An arginine in a loop, touched by three separate stretches of the starting binder, is the landmark of this site on a PIN domain-containing protein from Actinoplanes. Structures and outcomes here are all computed, with no measured affinity behind them.

The target: MIQVRPHILDASALVELFSGHPRLMRLLDDADAGDRFVIVPTLAIAEAQAVLNARQSHWDRILGVRSLLTIDLSPHVAVEIGRLAAPRLARHPVRPPLAGPLMTAQVLHEAQMLNGVIVTRVPEPYDGHDVAVQTI

The starting design, a 74-residue minibinder: SSRERFIRGLRELARSPNPTLRRLGREKLAQLDAPGSAFDLIAPGETPSEFIRALIAEIRREESSGGDHRRRRR

In silico complex, binder last:
């Protein structure tokens, strides 16, 4: 029976994956066994890379793991992401790393559309929204 | 096998009424059928966690070796 709630990684979770976080490793092994789905939105990749400054070859190998699915950002969805992010962009001249308004808006949008669980180290940007969050 | 269950799950995803999940499933299945697919990076019997741990160890060795240190003089 297919897992109905995909796990959606934000930038903070992706950074932890490069550190070998045990719960993320377990999540990827579970996904490879067919027990769940793990999804990575493209803005989460961009923001994680801004912190990691990792080589492209390292990203190619991580993103080549078959149990990781990625979601691109279509122009239509990008407009919605901008709308969702606007209040935070207006109020955040300085913000903690790995909690960027555009990245968290894409993560939130996809979690809402897919009935997913957001996996994050930084849960505060998702407060007050009707989404499931797993803090690691 | 876990690979067979994973592929079966993707086929079900590719039939999802949710258009985003449907596209994700179809694209991943096509990717896995392509020559030189991501399956070639993970050794037979190796898990994603084992593969990633080996990669992290490689990255740390590259960083700790300071491989560019001898070349970076003022």
């Amino acid at each position: 029976m297919i897992q109905v709630r995909p796990h959606i990684l934000d930038a903070s979770a992706l950074v932890e994956l490069f550190s070998g976080h045990p719960r993320l490793m377990r999540l990827l092994d579970d996904a490879d066994a067919g027990d769940r789905f793990v999804i990575v939105p493209t803005l989460a990749i961009a923001e994680a890379q801004a912190v990691l400054n990792a080589r492209q070859s390292h990203w190619d190998r991580i993103l080549g793991v078959r149990s990781l699915l990625t979601i691109d950002l279509s122009p239509h969805v990008a407009v919605e992401i901008g709308r969702l992010a606007a209040p935070r962009l207006a109020r955040h001249p300085v913000r903690p790393p790995l909690a960027g308004p555009l990245m968290t808006a894409q993560v939130l949008h996809e979690a809402q559309m897919l009935n997913g669980v957001i996996v994050t180290r930084v849960p505060e940007p998702y407060d007050g929204h009707d989404v499931a969050v797993q803090t690691i | 096998s876990s690979r067979e269950r994973f592929i079966r799950g993707l086929r079900e995803l590719a039939r999802s009424p949710n258009p985003t999940l449907r596209r994700l499933g179809r694209e991943k299945l096509a990717q896995l059928d392509a020559p030189g697919s991501a399956f070639d990076l993970i050794a037979p019997g190796e898990t994603p966690s084992e593969f990633i741990r080996a990669l992290i160890a490689e990255i740390r060795r590259e960083e700790s070796s300071g491989g560019d240190h001898r070349r970076r003089r003022r």

That arginine is the target's R66. The binder's first two helices lie near it and over the target's strand residues F37, I39 and L69, while its third runs along target helices carrying M25, D29 and R61. Each trial alters the incumbent, the best design so far, and only improvements carry forward.

The first trial is R73->A, in the binder's tail, which has no steady hold on the target. The variant is predicted to bind about equally. Alanine makes no lasting contact either, so the position seems uninvolved.

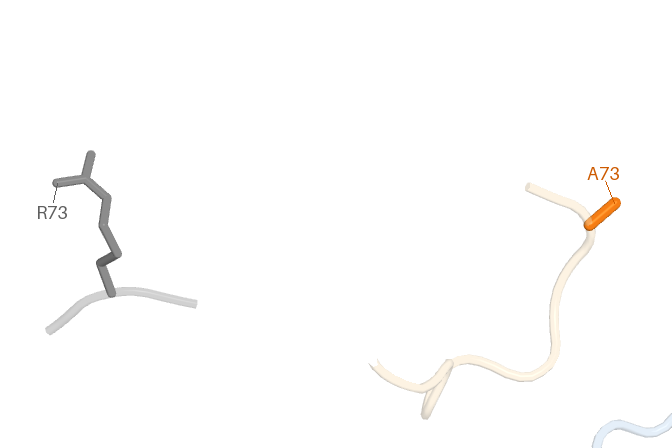
R73->A, with no target residue near enough to draw; close-ups show old side chains gray, new ones orange and target residues blue. In every panel, a dashed line is a polar contact in that particular model; a bond that most other predictions lack is treated as absent in the text.

G9->I replaces a helix 1 glycine that grazes the target's F37. Predicted affinity stands level with the incumbent's. Isoleucine packs against target D35 and F37, but binder K28 loses its backbone hydrogen bonds to the target, perhaps cancelling the benefit.

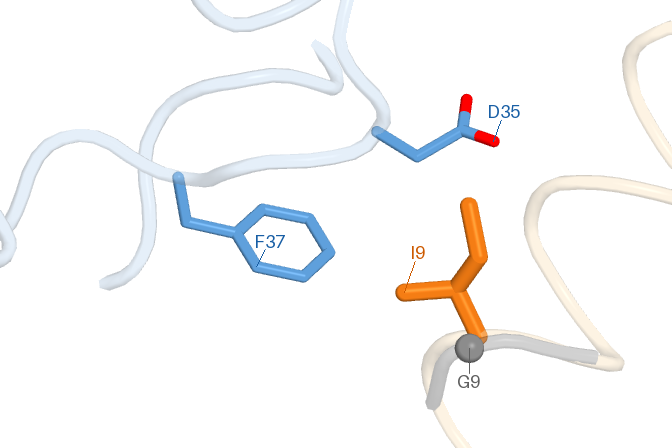
G9->I with target D35 and F37.

Next come F6->M, L10->Q, L21->R and K28->R together. F6 rests on the target's D32, R66 and S67, L10 brushes F37 and L69, L21 meets L114, and K28 hydrogen-bonds to the backbone of R66 and L68. Modelled binding underperforms the incumbent. The binder's R28 keeps those bonds and its Q10 packs on F37, but M6 retains only R66, and R21 trades L114 for a hydrogen bond to target Q3. Lost nonpolar packing is a plausible cause, though no substitution is isolated.

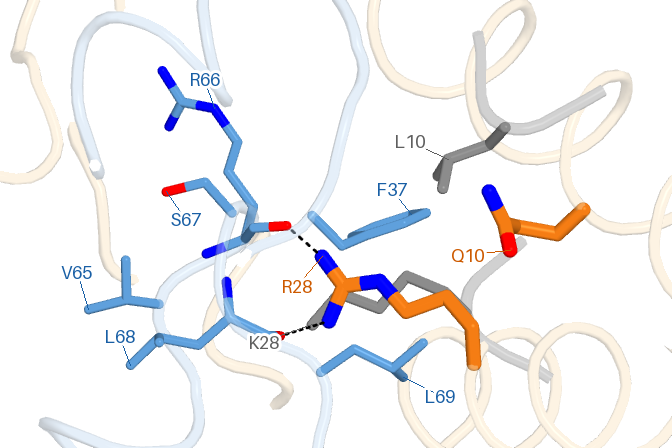
K28->R and L10->Q with target F37, R66, L68 and L69.

The following trial combines A38->Y, T47->Y, S49->K and I52->W. Loop residues A38 and T47 hardly reach the target; in helix 3, S49 hydrogen-bonds to its D29 and I52 nestles against its M25, I62 and V65. The set weakens predicted affinity greatly. The tyrosines find target G64, D32 and R66, but lysine loses the D29 bonds and tryptophan swaps I62 for L28. Binder P48 and F51 also shed contacts, suggesting that the combined bulk unseats helix 3.

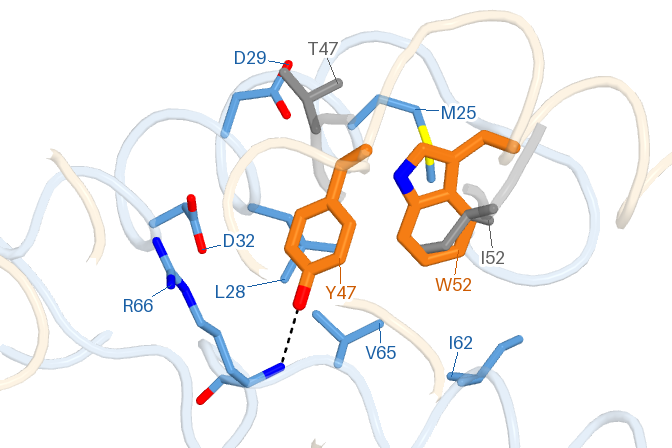
I52->W and T47->Y with target M25, D32, V65 and R66.

E12->R reverses a helix 1 charge that just reaches the target's M1. The computed result is a gain in affinity, and this becomes the incumbent. Arginine packs on M1 and hydrogen-bonds to the backbone of target G34. Its reach may explain the gain, which comes despite two backbone hydrogen bonds lost elsewhere.

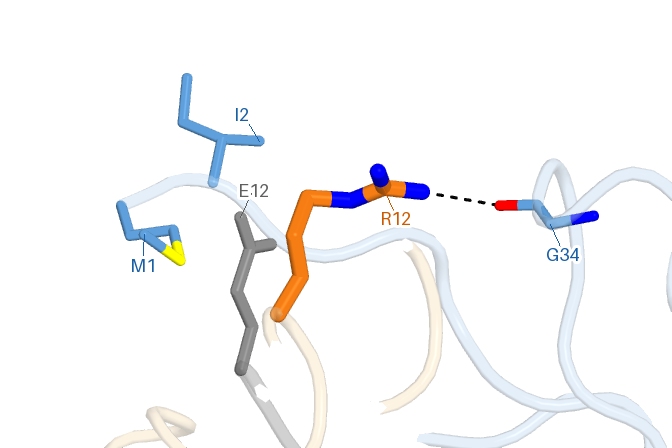
E12->R with target M1, I2 and G34.

R3->Q removes a helix 1 positive charge sitting close to the target's R66. This variant is expected to bind about as well. Glutamine only skims R66, so the repulsion it relieves was probably minor.

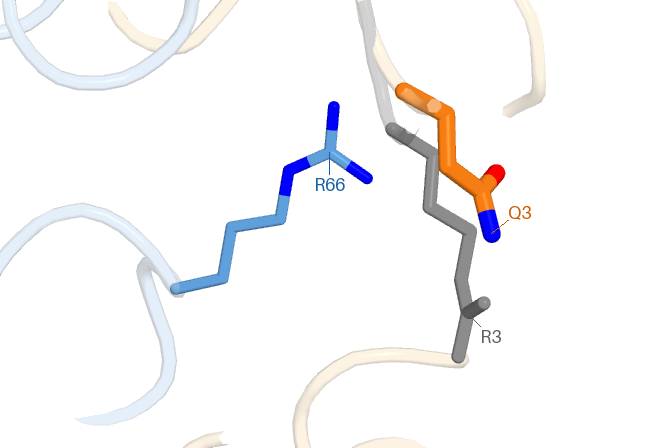
R3->Q with target R66.

I56->V shortens a helix 3 side chain lying on the target's F18 and S19. Computed affinity stays level with the incumbent's. Valine keeps both contacts, apparently without needing the extra carbon.

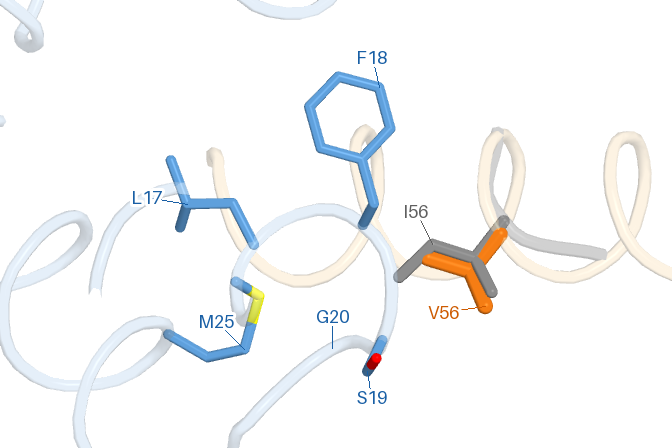
I56->V with target F18 and S19.

P48->R replaces the proline at the start of helix 3, seated among the target's L28, D29, D32 and V65. Predicted binding falls short of the incumbent's. Arginine forms a salt bridge with D32, but leaves V65 and brings its charge near R66. The salt bridge seems poor compensation for a compact, rigid fit.

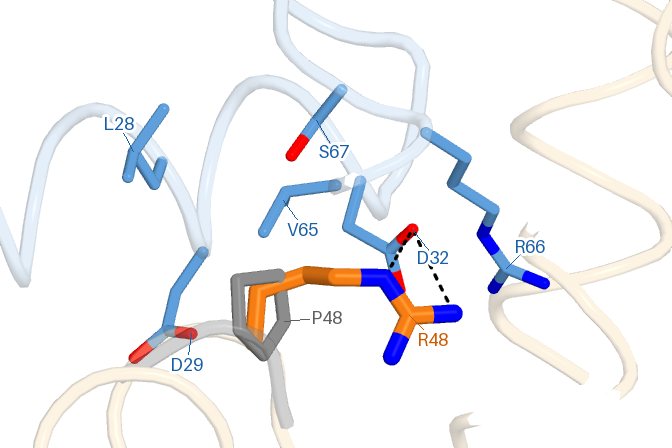
P48->R with target L28, D32, V65 and R66.

L21->I changes the branching of a helix 2 residue resting on the target's L114. The substitution weakens modelled affinity. Isoleucine still touches L114, so the contacts offer no explanation; its branch next to the backbone may suit the helix less well.

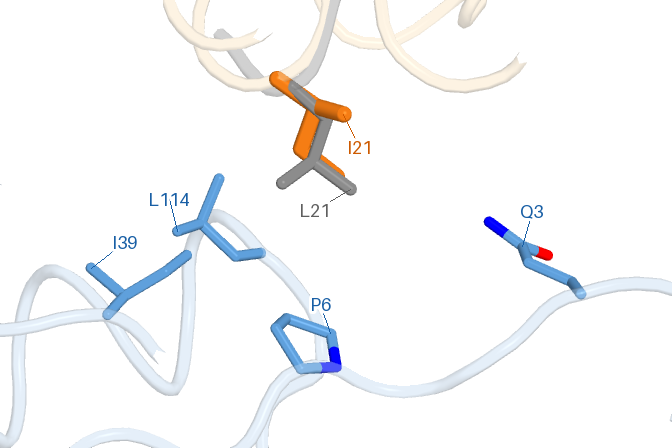
L21->I with target P6, I39 and L114.

Then L41->M, P48->K, F51->I and R60->M arrive together. Loop residue L41 lies on the target's G64, P48 occupies the seat just described, F51 covers R61 and V65, and R60 grazes S19. The prediction is a large loss in affinity. Both methionines and the isoleucine lack steady contacts, while lysine, like arginine before it, pairs with target D32 but approaches R66. Lost packing and repulsion could both contribute.

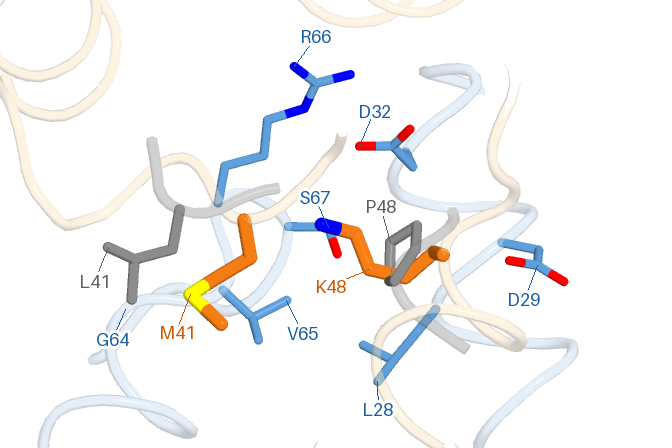
P48->K and L41->M with target D32, G64, V65 and R66.

G67->R alters the far end of helix 3, which has no lasting target contact. The variant should bind about equally, by the prediction. Arginine finds no partner either, presumably lying beyond the interface.

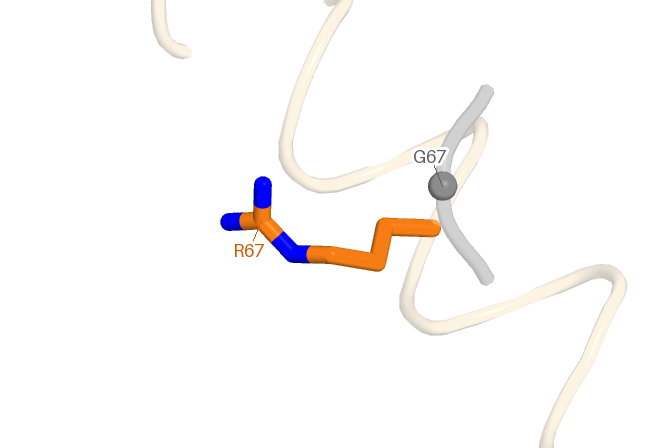
G67->R, with no target residue near enough to draw.

L55->S puts a small polar residue where a helix 3 leucine packs against the target's R61 and I62. Predicted affinity rises above the incumbent's, and the substitution is kept. Serine touches only R61, but the binder's loop gains backbone-to-backbone hydrogen bonds, from its F39 to target R66 and its L41 to target G64, while its D40 settles against R66. Removing bulk may let the binder seat that loop more closely.

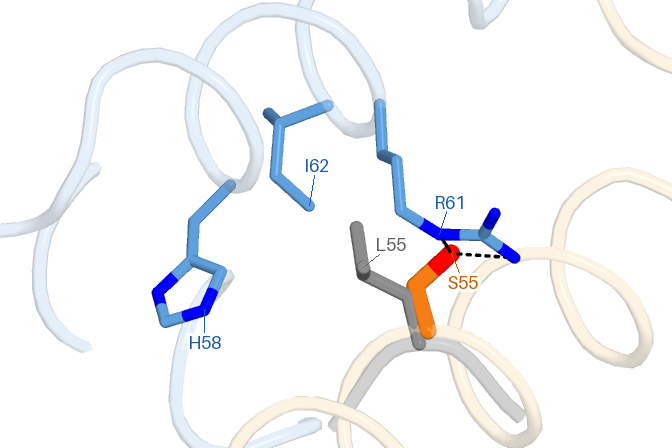
L55->S with target H58, R61 and I62.

A38->K lengthens a loop residue now skirting the target's D60, L63 and G64. Modelled binding parallels the incumbent's. Lysine stays just as peripheral, with no salt bridge to D60, which likely explains the indifference.

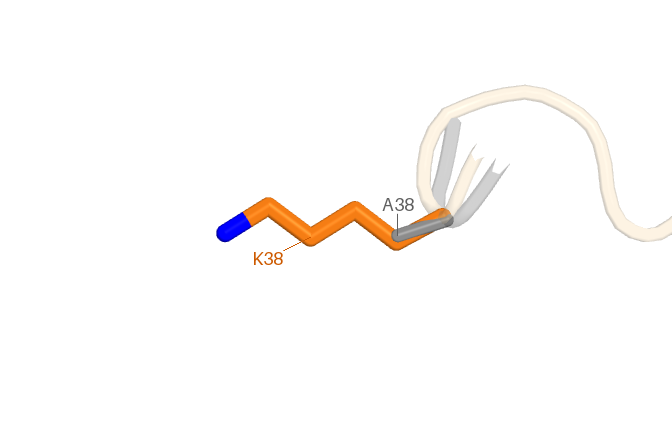
A38->K, with no target residue near enough to draw.

R60->M now comes alone, at a helix 3 position without steady target contact. It leaves predicted affinity as is. Methionine also stays clear, suggesting that the earlier four-way loss came from the other substitutions.

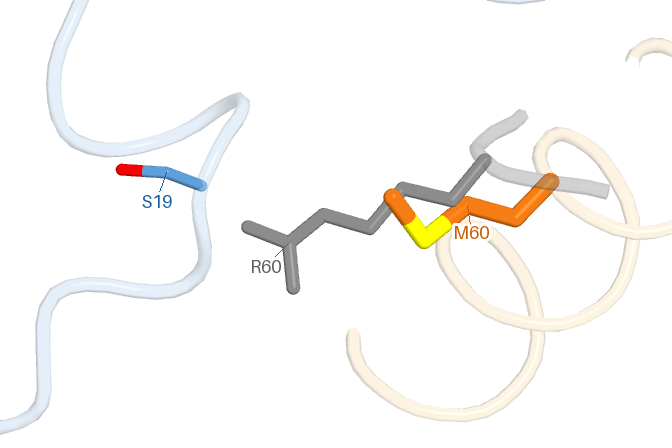
R60->M with target S19.

Another trial joins G9->A, K28->R, I42->L and T47->S. G9 grazes the target's F37, K28 hydrogen-bonds to the R66 backbone and touches L69, I42 lies on V65 and R66, and T47 brushes D29. The computed outcome is a gain, and all four carry forward. Alanine packs on target G34 and F37, arginine bonds to the backbone of both R66 and L68, and the other two keep their predecessors' contacts. Snugger packing and the added bond may help, but credit cannot be assigned, and K28->R also belonged to a losing set.

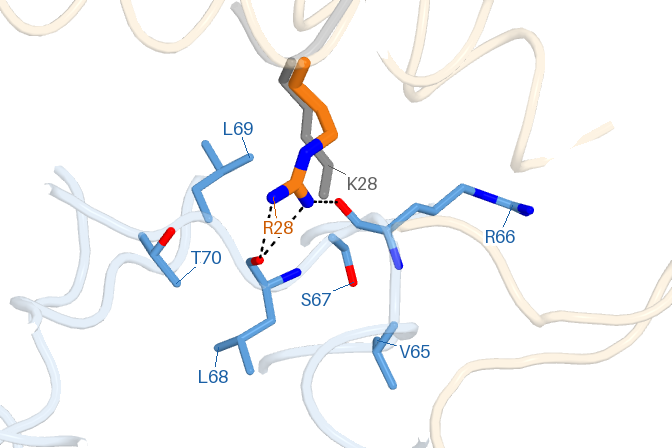
K28->R with target R66, L68 and L69.

F6->L trims the helix 1 residue whose ring spans the target's A31, D32, R66 and S67. Binding is predicted to be about the same. Leucine retains all but A31, and binder L10 picks up target L69, so an aromatic ring seems optional.

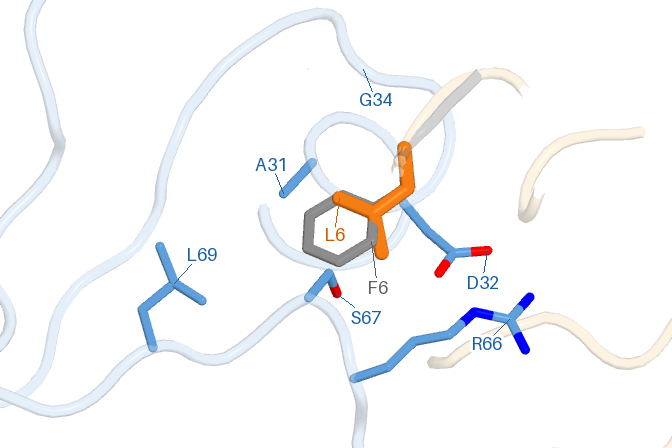
F6->L with target A31, D32, R66 and S67.

F6->R puts a charge in place of that same ring. Expected affinity drops far below the incumbent's. Arginine keeps only target R66, a like charge, and binder S2 and R3 lose their contacts. Leucine, methionine and arginine together suggest that the position needs nonpolar bulk broad enough to cover D32 and S67 as well.

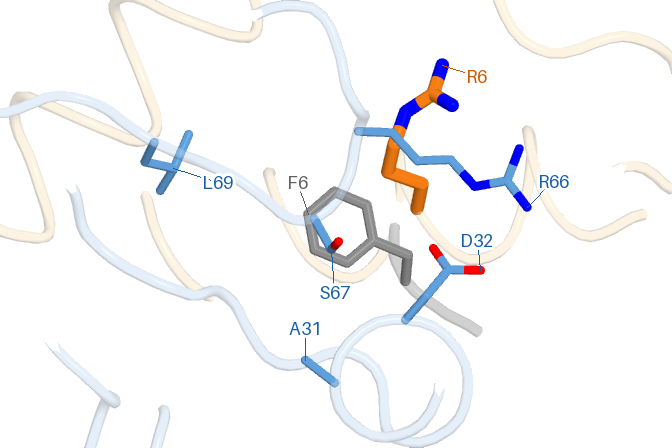
F6->R with target D32, R66 and S67.

I56->V returns in the current incumbent, where isoleucine still touches the target's F18 and S19. Predicted binding again matches the incumbent's. This time valine keeps only S19, and new hydrogen bonds from binder S55 and E62 to target R61 and H58 may offset the contacts lost.

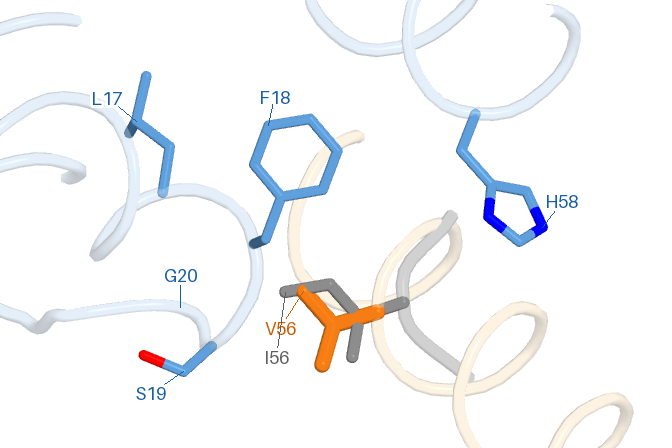
I56->V with target F18, S19 and H58.

F39->E changes the loop residue whose backbone pairs with that of the target's R66. The substitution weakens predicted affinity. Glutamate merely grazes target G64, both of the loop's backbone pairings disappear, and binder L42 leaves V65 and R66. Phenylalanine probably helps hold the loop in shape.

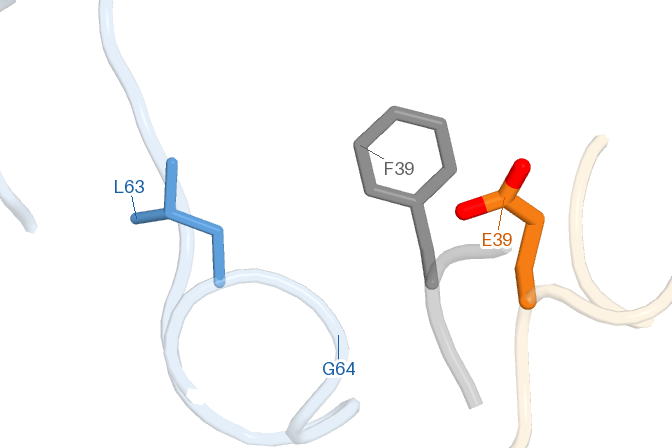
F39->E with target L63 and G64.

The best design overall carries G9->A, E12->R, K28->R, I42->L, T47->S and L55->S, and is predicted to bind far better than the start, with a confidently modelled interface.

Its sequence: SSRERFIRALRRLARSPNPTLRRLGRERLAQLDAPGSAFDLLAPGESPSEFIRASIAEIRREESSGGDHRRRRR

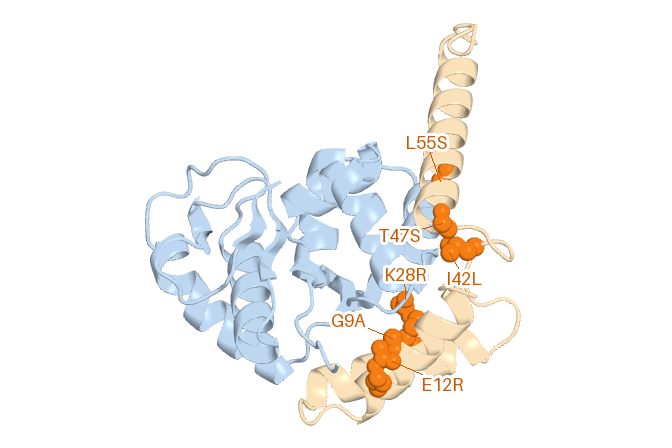
The final complex, target pale blue and binder pale orange, with side chains that differ from the start as orange spheres.

The predictions favor a binder that grips the backbone around the target's R66. Binder R28 and the loop at F39 and L41 supply the hydrogen bonds, D40 adds a salt bridge, and phenylalanine or leucine at position 6 covers the arginine. Over the target's strands and L114, they favor nonpolar residues: the binder's A9, L13, L21 and L24. Arginine is preferred to glutamate at binder position 12, although its contacts do not persist in the final model.

Along helix 3, the favored pattern is compact P48, S49 bonding to target D29, F51 and I52 covering target V65, serine at 55, and isoleucine or valine at 56. The things to avoid are positive charge at binder positions 6 and 48, beside R66, glutamate at 39, isoleucine at 21, and probably added bulk around the start of helix 3. Binder positions 3, 38, 60, 67 and 73 accept the single substitutions tried with little predicted effect.